# Fitting a nanobody to a charged helical surface

How do you grip a surface where acidic side chains and arginines surround a small hydrophobic patch? Charged groups need partners when they lose their water, while nonpolar ones need close cover. That was the problem posed by our target, a hemerythrin-like domain-containing protein.

The target sequence: MNIFEALRESHDRQRGYADALIKTSGDSAEREQAYKQLKDELQAHETAEERHFYIPLMAHDNGVDLSRHAISEHHEMDEMMEELDETEMSSTAWLATAKKLSEKVHHHLKEEEQKFFQMAGKLLDDKQKESLAGEYVKEYKEQLAEG

The starting nanobody: EVQLVESGGGLVQAGGSLRLSCAASGFSYIPRDMDWYRQAPGKQRVVVASINRFGRTTYSNSVKGRFTISRDNAKNTVYLQMNSLKPEDTAVYYCAALGLDRETGLFGEYWGQGTQVTVSS

Here is the predicted structure of the unmutated complex.
């Protein structure tokens, strides 16, 4: 399993969780669980991806800008999650922010899979792709268990 | 400009404790990651402990259970509580942070100067 396959597994979960979230209503058990699933997945994935994919890419001149852009989008998603954490879950404002987060998640994942992974694939050799996958998966599991 | 300033190093007997601090300044927002690395004489610099902006931590196997990383976002400071110290923990300890320099706009990994920790038997 290489790093791109490992990252896509998390991306598939994120899309599913984001889609499920915006279909919920009120301060329901379904909404609470959907948000917890998305938040836990995003935080674990972002940390592991930044440490074991984007930081290594910054060692290449051509990897710096794509990494900076992707991490800035992680920051934007984090601010939306902070907003959700401080907003009454049953409010119309909560759902509005949740929809913006879902849109950002889908945009971010599409950009990574269609653009950044292609660029990164030219910078990493096959041995690096395999070793980074192992490090990403280990980190992701540790971050998810802590959450 | 970004500055990371470590403090709290010194000489301690085996089994003792030390608390390292790293004060960060000059970032546009709180760093995505803050880390402690160490470099023993003649060895490569290696990560010891990490903490992300959410407060989630990761430790190397060699220090797990003995070291605790924490951060105070209001002070933009990261700490490393080191307990049950061993001579093998002797190293220069470096603070590192992943973030955006407010003045230059350069995103990347930033490093402090390091602080010496010496554990005598």
């Amino acid at each position: 399993m290489n790093i791109f396959e490992a990252l896509r597994e998390s991306h598939d979960r994120q899309r599913g969780y984001a889609d499920a979230l915006i279909k919920t209503s009120g301060d329901s058990a379904e909404r609470e669980q959907a948000y917890k699933q998305l938040k836990d997945e995003l935080q674990a994935h972002e940390t592991a991806e930044e440490r074991h994919f984007y930081i290594p890419l910054m060692a290449h001149d051509n990897g710096v800008d794509l990494s900076r852009h992707a991490i800035s989008e992680h920051h934007e998603m984090d601010e939306m999650m902070e907003e959700l954490d401080e907003t009454e879950m049953s409010s119309t404002a909560w759902l509005a922010t949740a929809k913006k987060l879902s849109e950002k998640v889908h945009h971010h994942l599409k950009e990574e899979e269609q653009k950044f992974f292609q660029m990164a694939g030219k910078l990493l050799d096959d041995k690096q792709k395999e070793s980074l996958a192992g490090e990403y998966v280990k980190e992701y599991k540790e971050q998810l268990a802590e959450g | 400009e970004v500055q990371l300033v470590e403090s709290g190093g010194g000489l301690v007997q085996a089994g003792g404790s030390l608390r390292l601090s790293c004060a960060a300044s000059g970032f546009s927002y709180i760093p995505r990651d803050m880390d402690w690395y160490r470099q023993a004489p003649g060895k490569q610099r290696v990560v010891v402990a990490s903490i992300n902006r959410f407060g989630r931590t990761t430790y190397s196997n060699s220090v797990k259970g003995r070291f605790t990383i924490s951060r105070d976002n209001a002070k933009n400071t990261v700490y490393l509580q080191m307990n049950s110290l061993k001579p093998e923990d002797t190293a220069v300890y470096y603070c590192a942070a992943l973030g955006l320099d407010r003045e230059t706009g350069l995103f990347g990994e930033y490093w402090g100067q390091g602080t010496q920790v010496t554990v005598s038997s």

Every structure and binding outcome here was computed by a predictive model, not measured. Numbering runs sequentially along each chain, with no antibody scheme. Changes were always made in the binder, on the best design so far.

## The hydrophobic patch and its charged neighbors

We began with Phe107→Tyr in CDR3, where phenylalanine rested against target Met58, Arg68 and Ile71. The change had essentially no effect on predicted binding and was not kept. Tyrosine gained a hydrogen bond to target Glu50, but the nanobody shifted and lost polar contacts in CDR2, perhaps cancelling the gain.

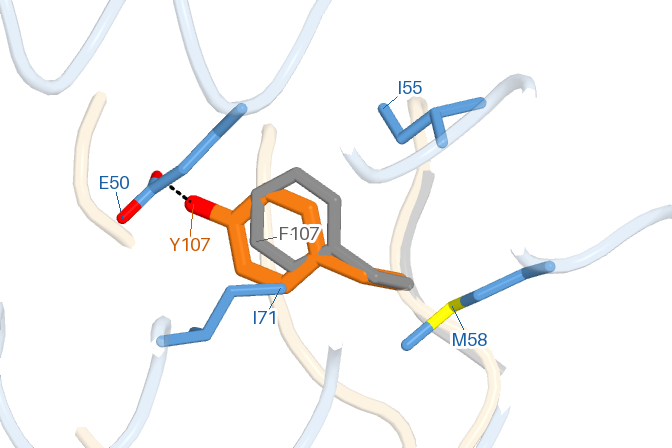
Phe107→Tyr, with the old side chain (gray) overlaid on the pose of the new (orange), beside target Glu50, Ile55, Met58 and Ile71 (blue). Each close-up shows one of several predicted models, with close polar atoms joined by dashes; a bond that most other predictions lack is treated as absent in the text.

The next mutant paired Tyr29→Glu in CDR1 with Ile51→Met in CDR2. The tyrosine lay against target His75, while the isoleucine had no steady partner. The predicted consequence was weakened binding. No reliable pose emerged, so lost ring packing is only a possible explanation.

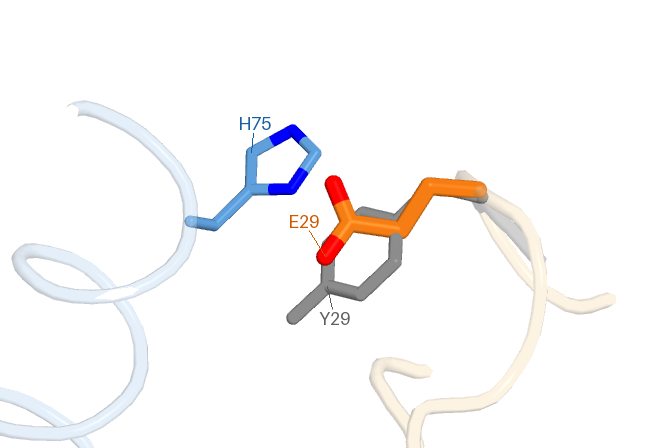
Tyr29→Glu beside target His75.

Then came Arg53→Gly and Leu100→Ile. The CDR2 arginine formed salt bridges with target Asp78 and Glu82, and the CDR3 leucine just grazed target Arg68. When these changes were introduced, the modelled complex was far weaker, with no dependable pose. Losing the bridges was the likelier cause, though neither change was tested alone.

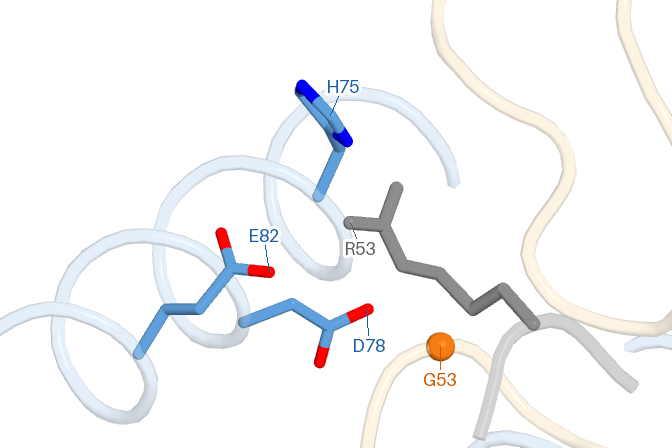
Arg53→Gly near target His75, Asp78 and Glu82.

Phe107→Asp and Gly108→Ile replaced the ring on target Met58, Arg68 and Ile71, and a glycine that brushed the same methionine. What they did, basically, was greatly reduce predicted binding. The placement was uncertain, but a carboxylate would suit that nonpolar patch poorly, and losing glycine may have strained the loop.

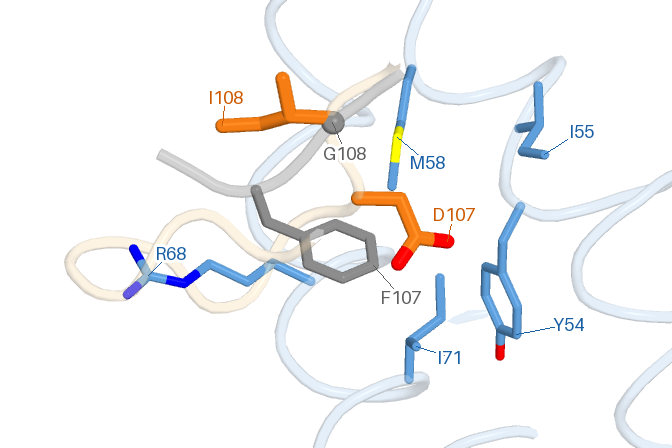
Phe107→Asp and Gly108→Ile overlaid on the earlier pose, near target Ile55, Met58, Arg68 and Ile71.

Arg32→Asn came with Leu98→Ile. The CDR1 arginine bridged target Glu46, Glu50 and Asp78, and the CDR3 leucine touched target Ile55. The pair weakened predicted binding and left the pose unresolved. A short, neutral asparagine presumably could not satisfy that acidic cluster.

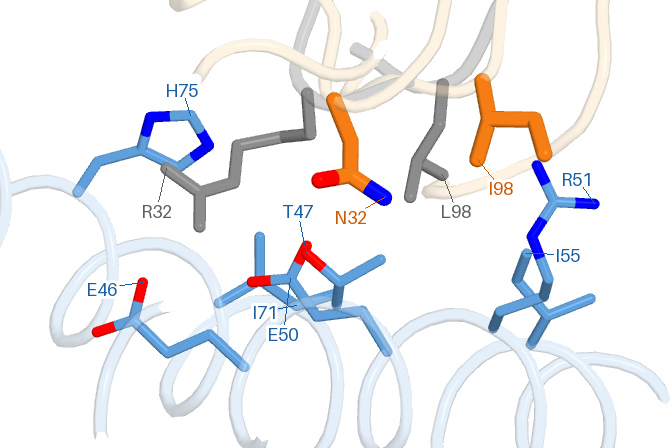
Arg32→Asn and Leu98→Ile with target Glu46, Glu50, Ile55 and Ile71.

Leu98→Phe and Leu100→Ile reshaped the leucines that met target Ile55 and, faintly, Arg68. The computed consequence was weaker binding. Both positions stayed hydrophobic, so shape may have mattered, but there was no trustworthy pose to check.

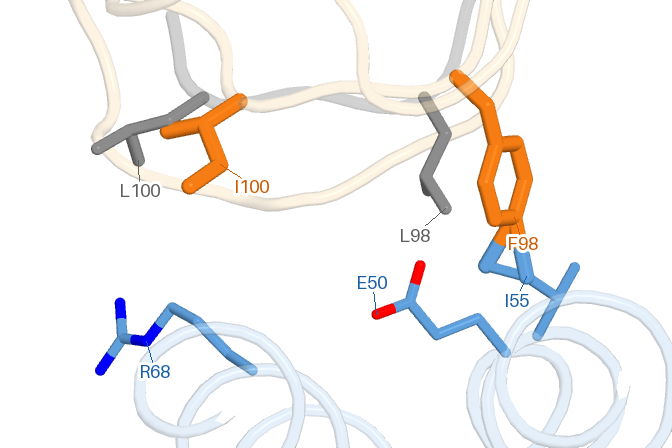
Leu98→Phe and Leu100→Ile near target Glu50, Ile55 and Arg68.

## The rim by the target's C-terminus

Next were Arg56→Glu and Leu98→Ile. This CDR2 arginine bridged target Asp40, hydrogen-bonded to Gln43 and lay against Glu146; the leucine met target Ile55. With both introduced, the predicted complex was far weaker and could not be placed reliably. Repulsion between glutamate and the acidic rim was a plausible cause.

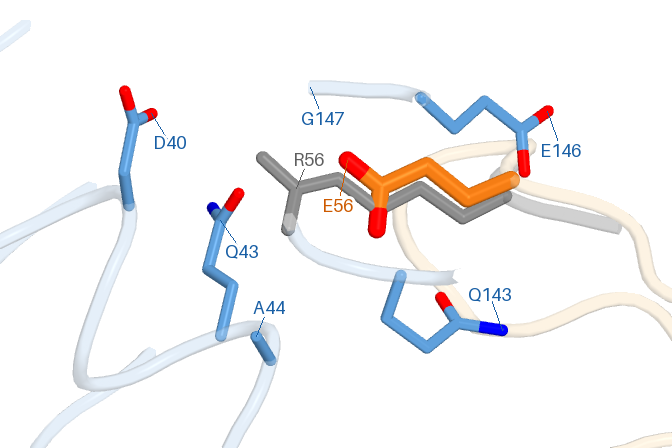
Arg56→Glu overlaid on the earlier pose, near target Asp40, Gln43 and Glu146.

Still on the starting design, Arg56→Lys alone replaced that same partner of target Asp40, Gln43 and Glu146. What it did was boost predicted binding, making this the best design so far. Lysine retained the positive charge but touched only target Glu146, so the contacts did not explain the gain.

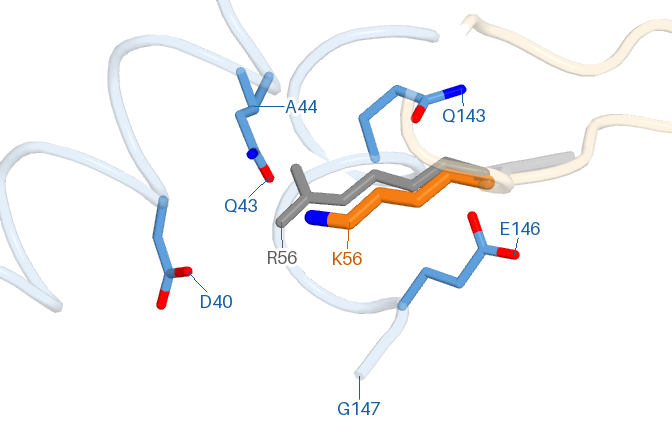
Arg56→Lys among target Asp40, Gln43, Gln143 and Glu146.

## Around target Arg51 and Ile55

Tyr29→Phe and Asp33→Phe arrived together in CDR1, where tyrosine touched target His75 and aspartate formed a salt bridge with target Arg51. The pair improved predicted binding and was carried forward. Binder Phe29 had no steady contact, but Phe33 spread across target Thr47, Glu50, Arg51 and Ile55. Meanwhile, target Arg51 found new polar partners in binder Asp35 and Ser50. The design seemingly gained packing without stranding that charge.

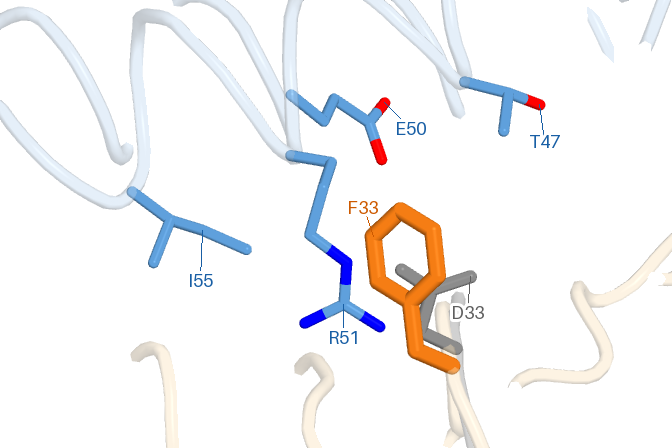
Asp33→Phe with target Thr47, Glu50, Arg51 and Ile55.

In CDR3, Phe107→Tyr returned alongside Glu109→Leu. The phenylalanine now lay on target Ile55, Met58 and Ile71, and the glutamate had no stable partner. The predicted consequence was greatly strengthened binding, and this became the best design so far. Binder Leu109 covered target Ile55, while binder Tyr107 settled against target Ile71 and Ser72, with a backbone hydrogen bond to target Arg68. Fuller cover of the patch probably helped. Tyrosine alone had been neutral, but in a different background, so we cannot credit leucine alone.

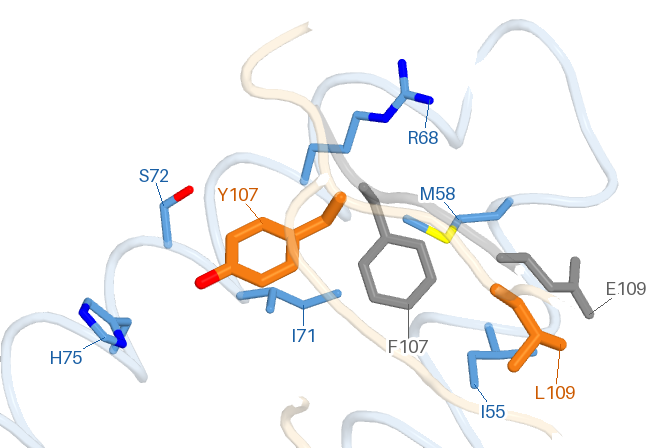
Phe107→Tyr and Glu109→Leu with target Ile55, Arg68, Ile71 and Ser72.

## Between the rim and the center

Lys56→Arg was combined with Arg102→Ser. The lysine by now hydrogen-bonded to the backbone of target Gln143 and Ala145, while the CDR3 arginine made no lasting contact. When these were introduced, the modelled complex was about as tight as before, and neither was kept. Binder Arg56 regained target Asp40 and Gln43, and binder Ser102 found no steady partner. Either positive residue apparently served at position 56 here.

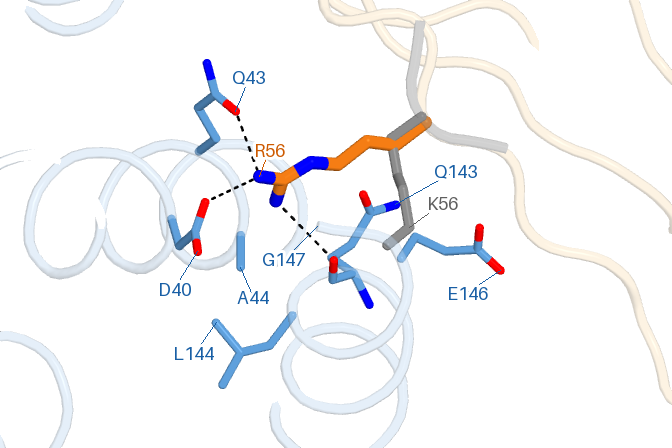
Lys56→Arg near target Asp40, Gln43, Gln143 and Glu146.

Phe33→Asp put the original residue back in place of the ring lying on target Arg51 and Ile55. What it did, basically, was sharply reduce predicted binding. Aspartate recovered its salt bridge to target Arg51, but binder Asp35 lost its own and the pose shifted. This single change suggested that packing was worth more here than an ion pair.

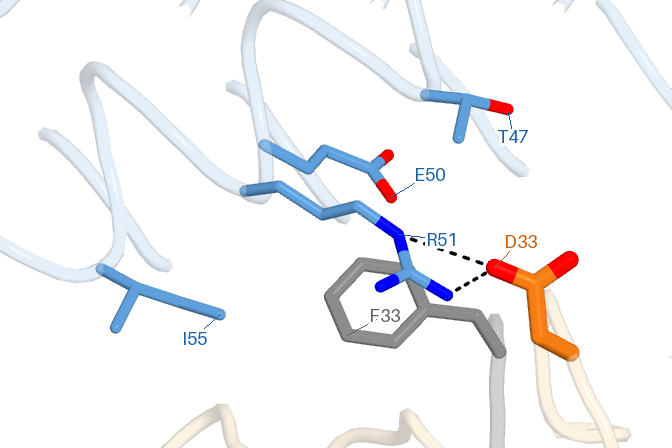
Phe33→Asp beside target Thr47, Glu50, Arg51 and Ile55.

Asn52→Glu and Leu106→Tyr replaced a CDR2 amide hydrogen-bonded to target Thr47 and Gln143, and a CDR3 leucine resting on target Arg68. Together they greatly weakened predicted binding. Glutamate only skimmed target Gln43, and tyrosine held no steady contact. Either loss could have been responsible.

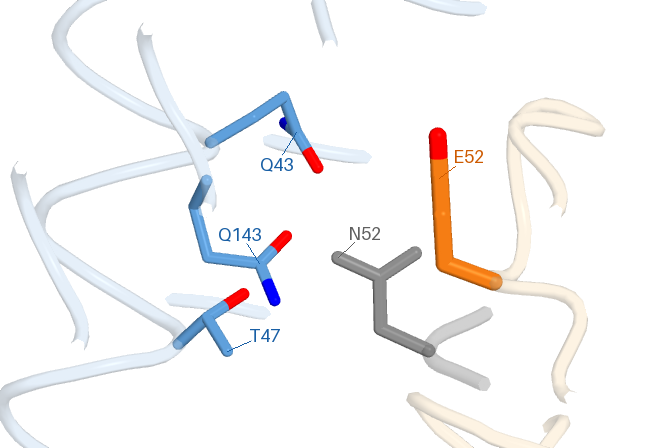
Asn52→Glu with target Gln43, Thr47 and Gln143.

Phe33→Arg and Tyr107→Ile exchanged the ring on target Arg51 and Ile55 and the ring on target Ile71 and Ser72. The consequence was weakened binding in the model. Isoleucine preserved the tyrosine's contacts, including the backbone hydrogen bond. Arginine bridged target Glu50 but left Ile55 and sat near the like charge of Arg51, making it the likelier culprit.

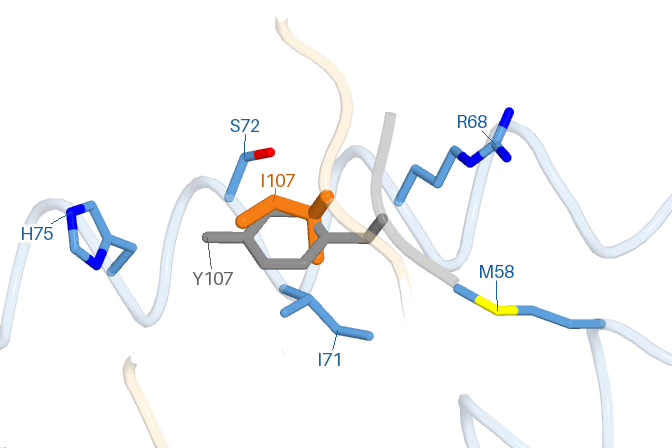
Tyr107→Ile near target Met58, Arg68, Ile71 and Ser72.

## The acidic cluster and its border

Arg32→His and Arg53→Asn replaced the arginines that between them bridged target Glu46, Glu50, Asp78 and Glu82. Once they were introduced, the predicted complex was weaker. Histidine hydrogen-bonded to target Glu50 and asparagine to target Asp78, but these bonds apparently could not replace the salt bridges.

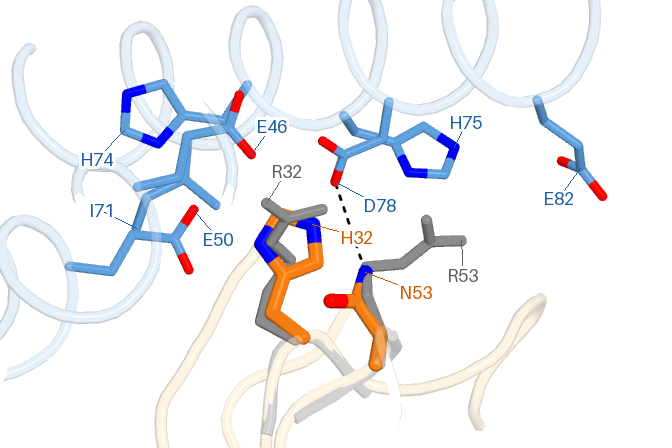
Arg32→His and Arg53→Asn facing target Glu46, Glu50, Asp78 and Glu82.

Arg53→Lys came with Leu106→Tyr. The arginine spanned target Asp78 and Glu82, and the leucine touched target Arg68. What this pair did was reduce predicted binding. Tyrosine kept the leucine's contact, but lysine bridged only target Asp78. Arginine's broader charged head may fit better, although the tyrosine could also have contributed.

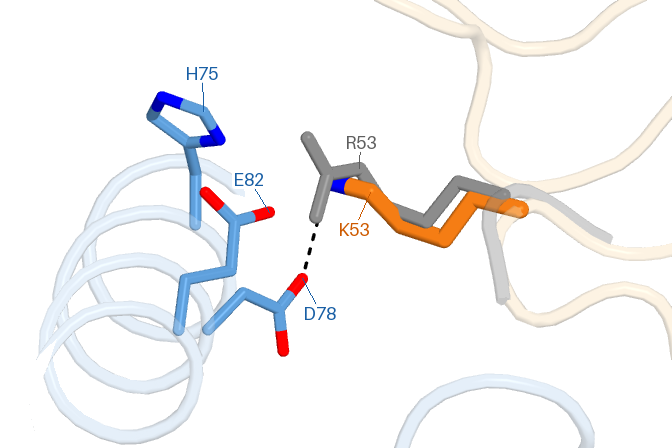
Arg53→Lys beside target His75, Asp78 and Glu82.

Phe33→Asn put a small amide where the ring met target Arg51 and Ile55. The change weakened predicted binding. Asparagine still touched the arginine but no longer reached the isoleucine, again suggesting that hydrophobic reach mattered.

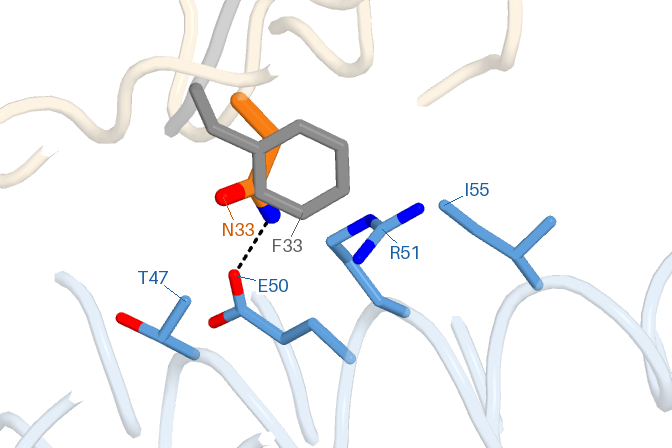
Phe33→Asn with target Thr47, Glu50, Arg51 and Ile55.

## The whole interface

The best design overall carried Tyr29→Phe, Asp33→Phe, Arg56→Lys, Phe107→Tyr and Glu109→Leu. It had a confidently modelled interface and was predicted to bind far better than the start.

Its sequence: EVQLVESGGGLVQAGGSLRLSCAASGFSFIPRFMDWYRQAPGKQRVVVASINRFGKTTYSNSVKGRFTISRDNAKNTVYLQMNSLKPEDTAVYYCAALGLDRETGLYGLYWGQGTQVTVSS

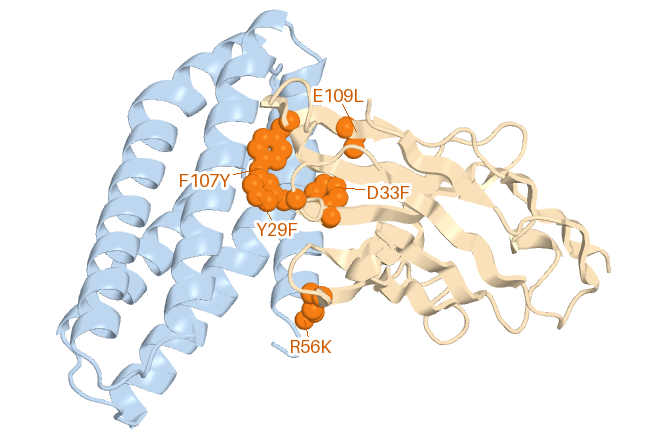
The final complex, with the target pale blue, the binder pale orange and the changed side chains as orange spheres.

So what did this target want? The predictions favored arginines at binder positions 32 and 53, facing target Glu46, Glu50, Asp78 and Glu82. The clearest evidence supported phenylalanine at binder position 33, covering target Arg51 and Ile55 while binder Asp35 and Ser50 satisfied the arginine's charge.

Over target Ile55, Arg68 and Ile71, they favored binder leucines at 98, 106 and 109 and a bulky uncharged residue such as tyrosine at 107, though that evidence came mostly from paired changes. At the rim, they favored the hydrogen-bonding binder Asn52 and a positive residue at 56.

The things to avoid, by these predictions, were acids at binder positions 52, 56 and 107, polar or charged residues at 33, and giving up the arginines that faced the acidic cluster.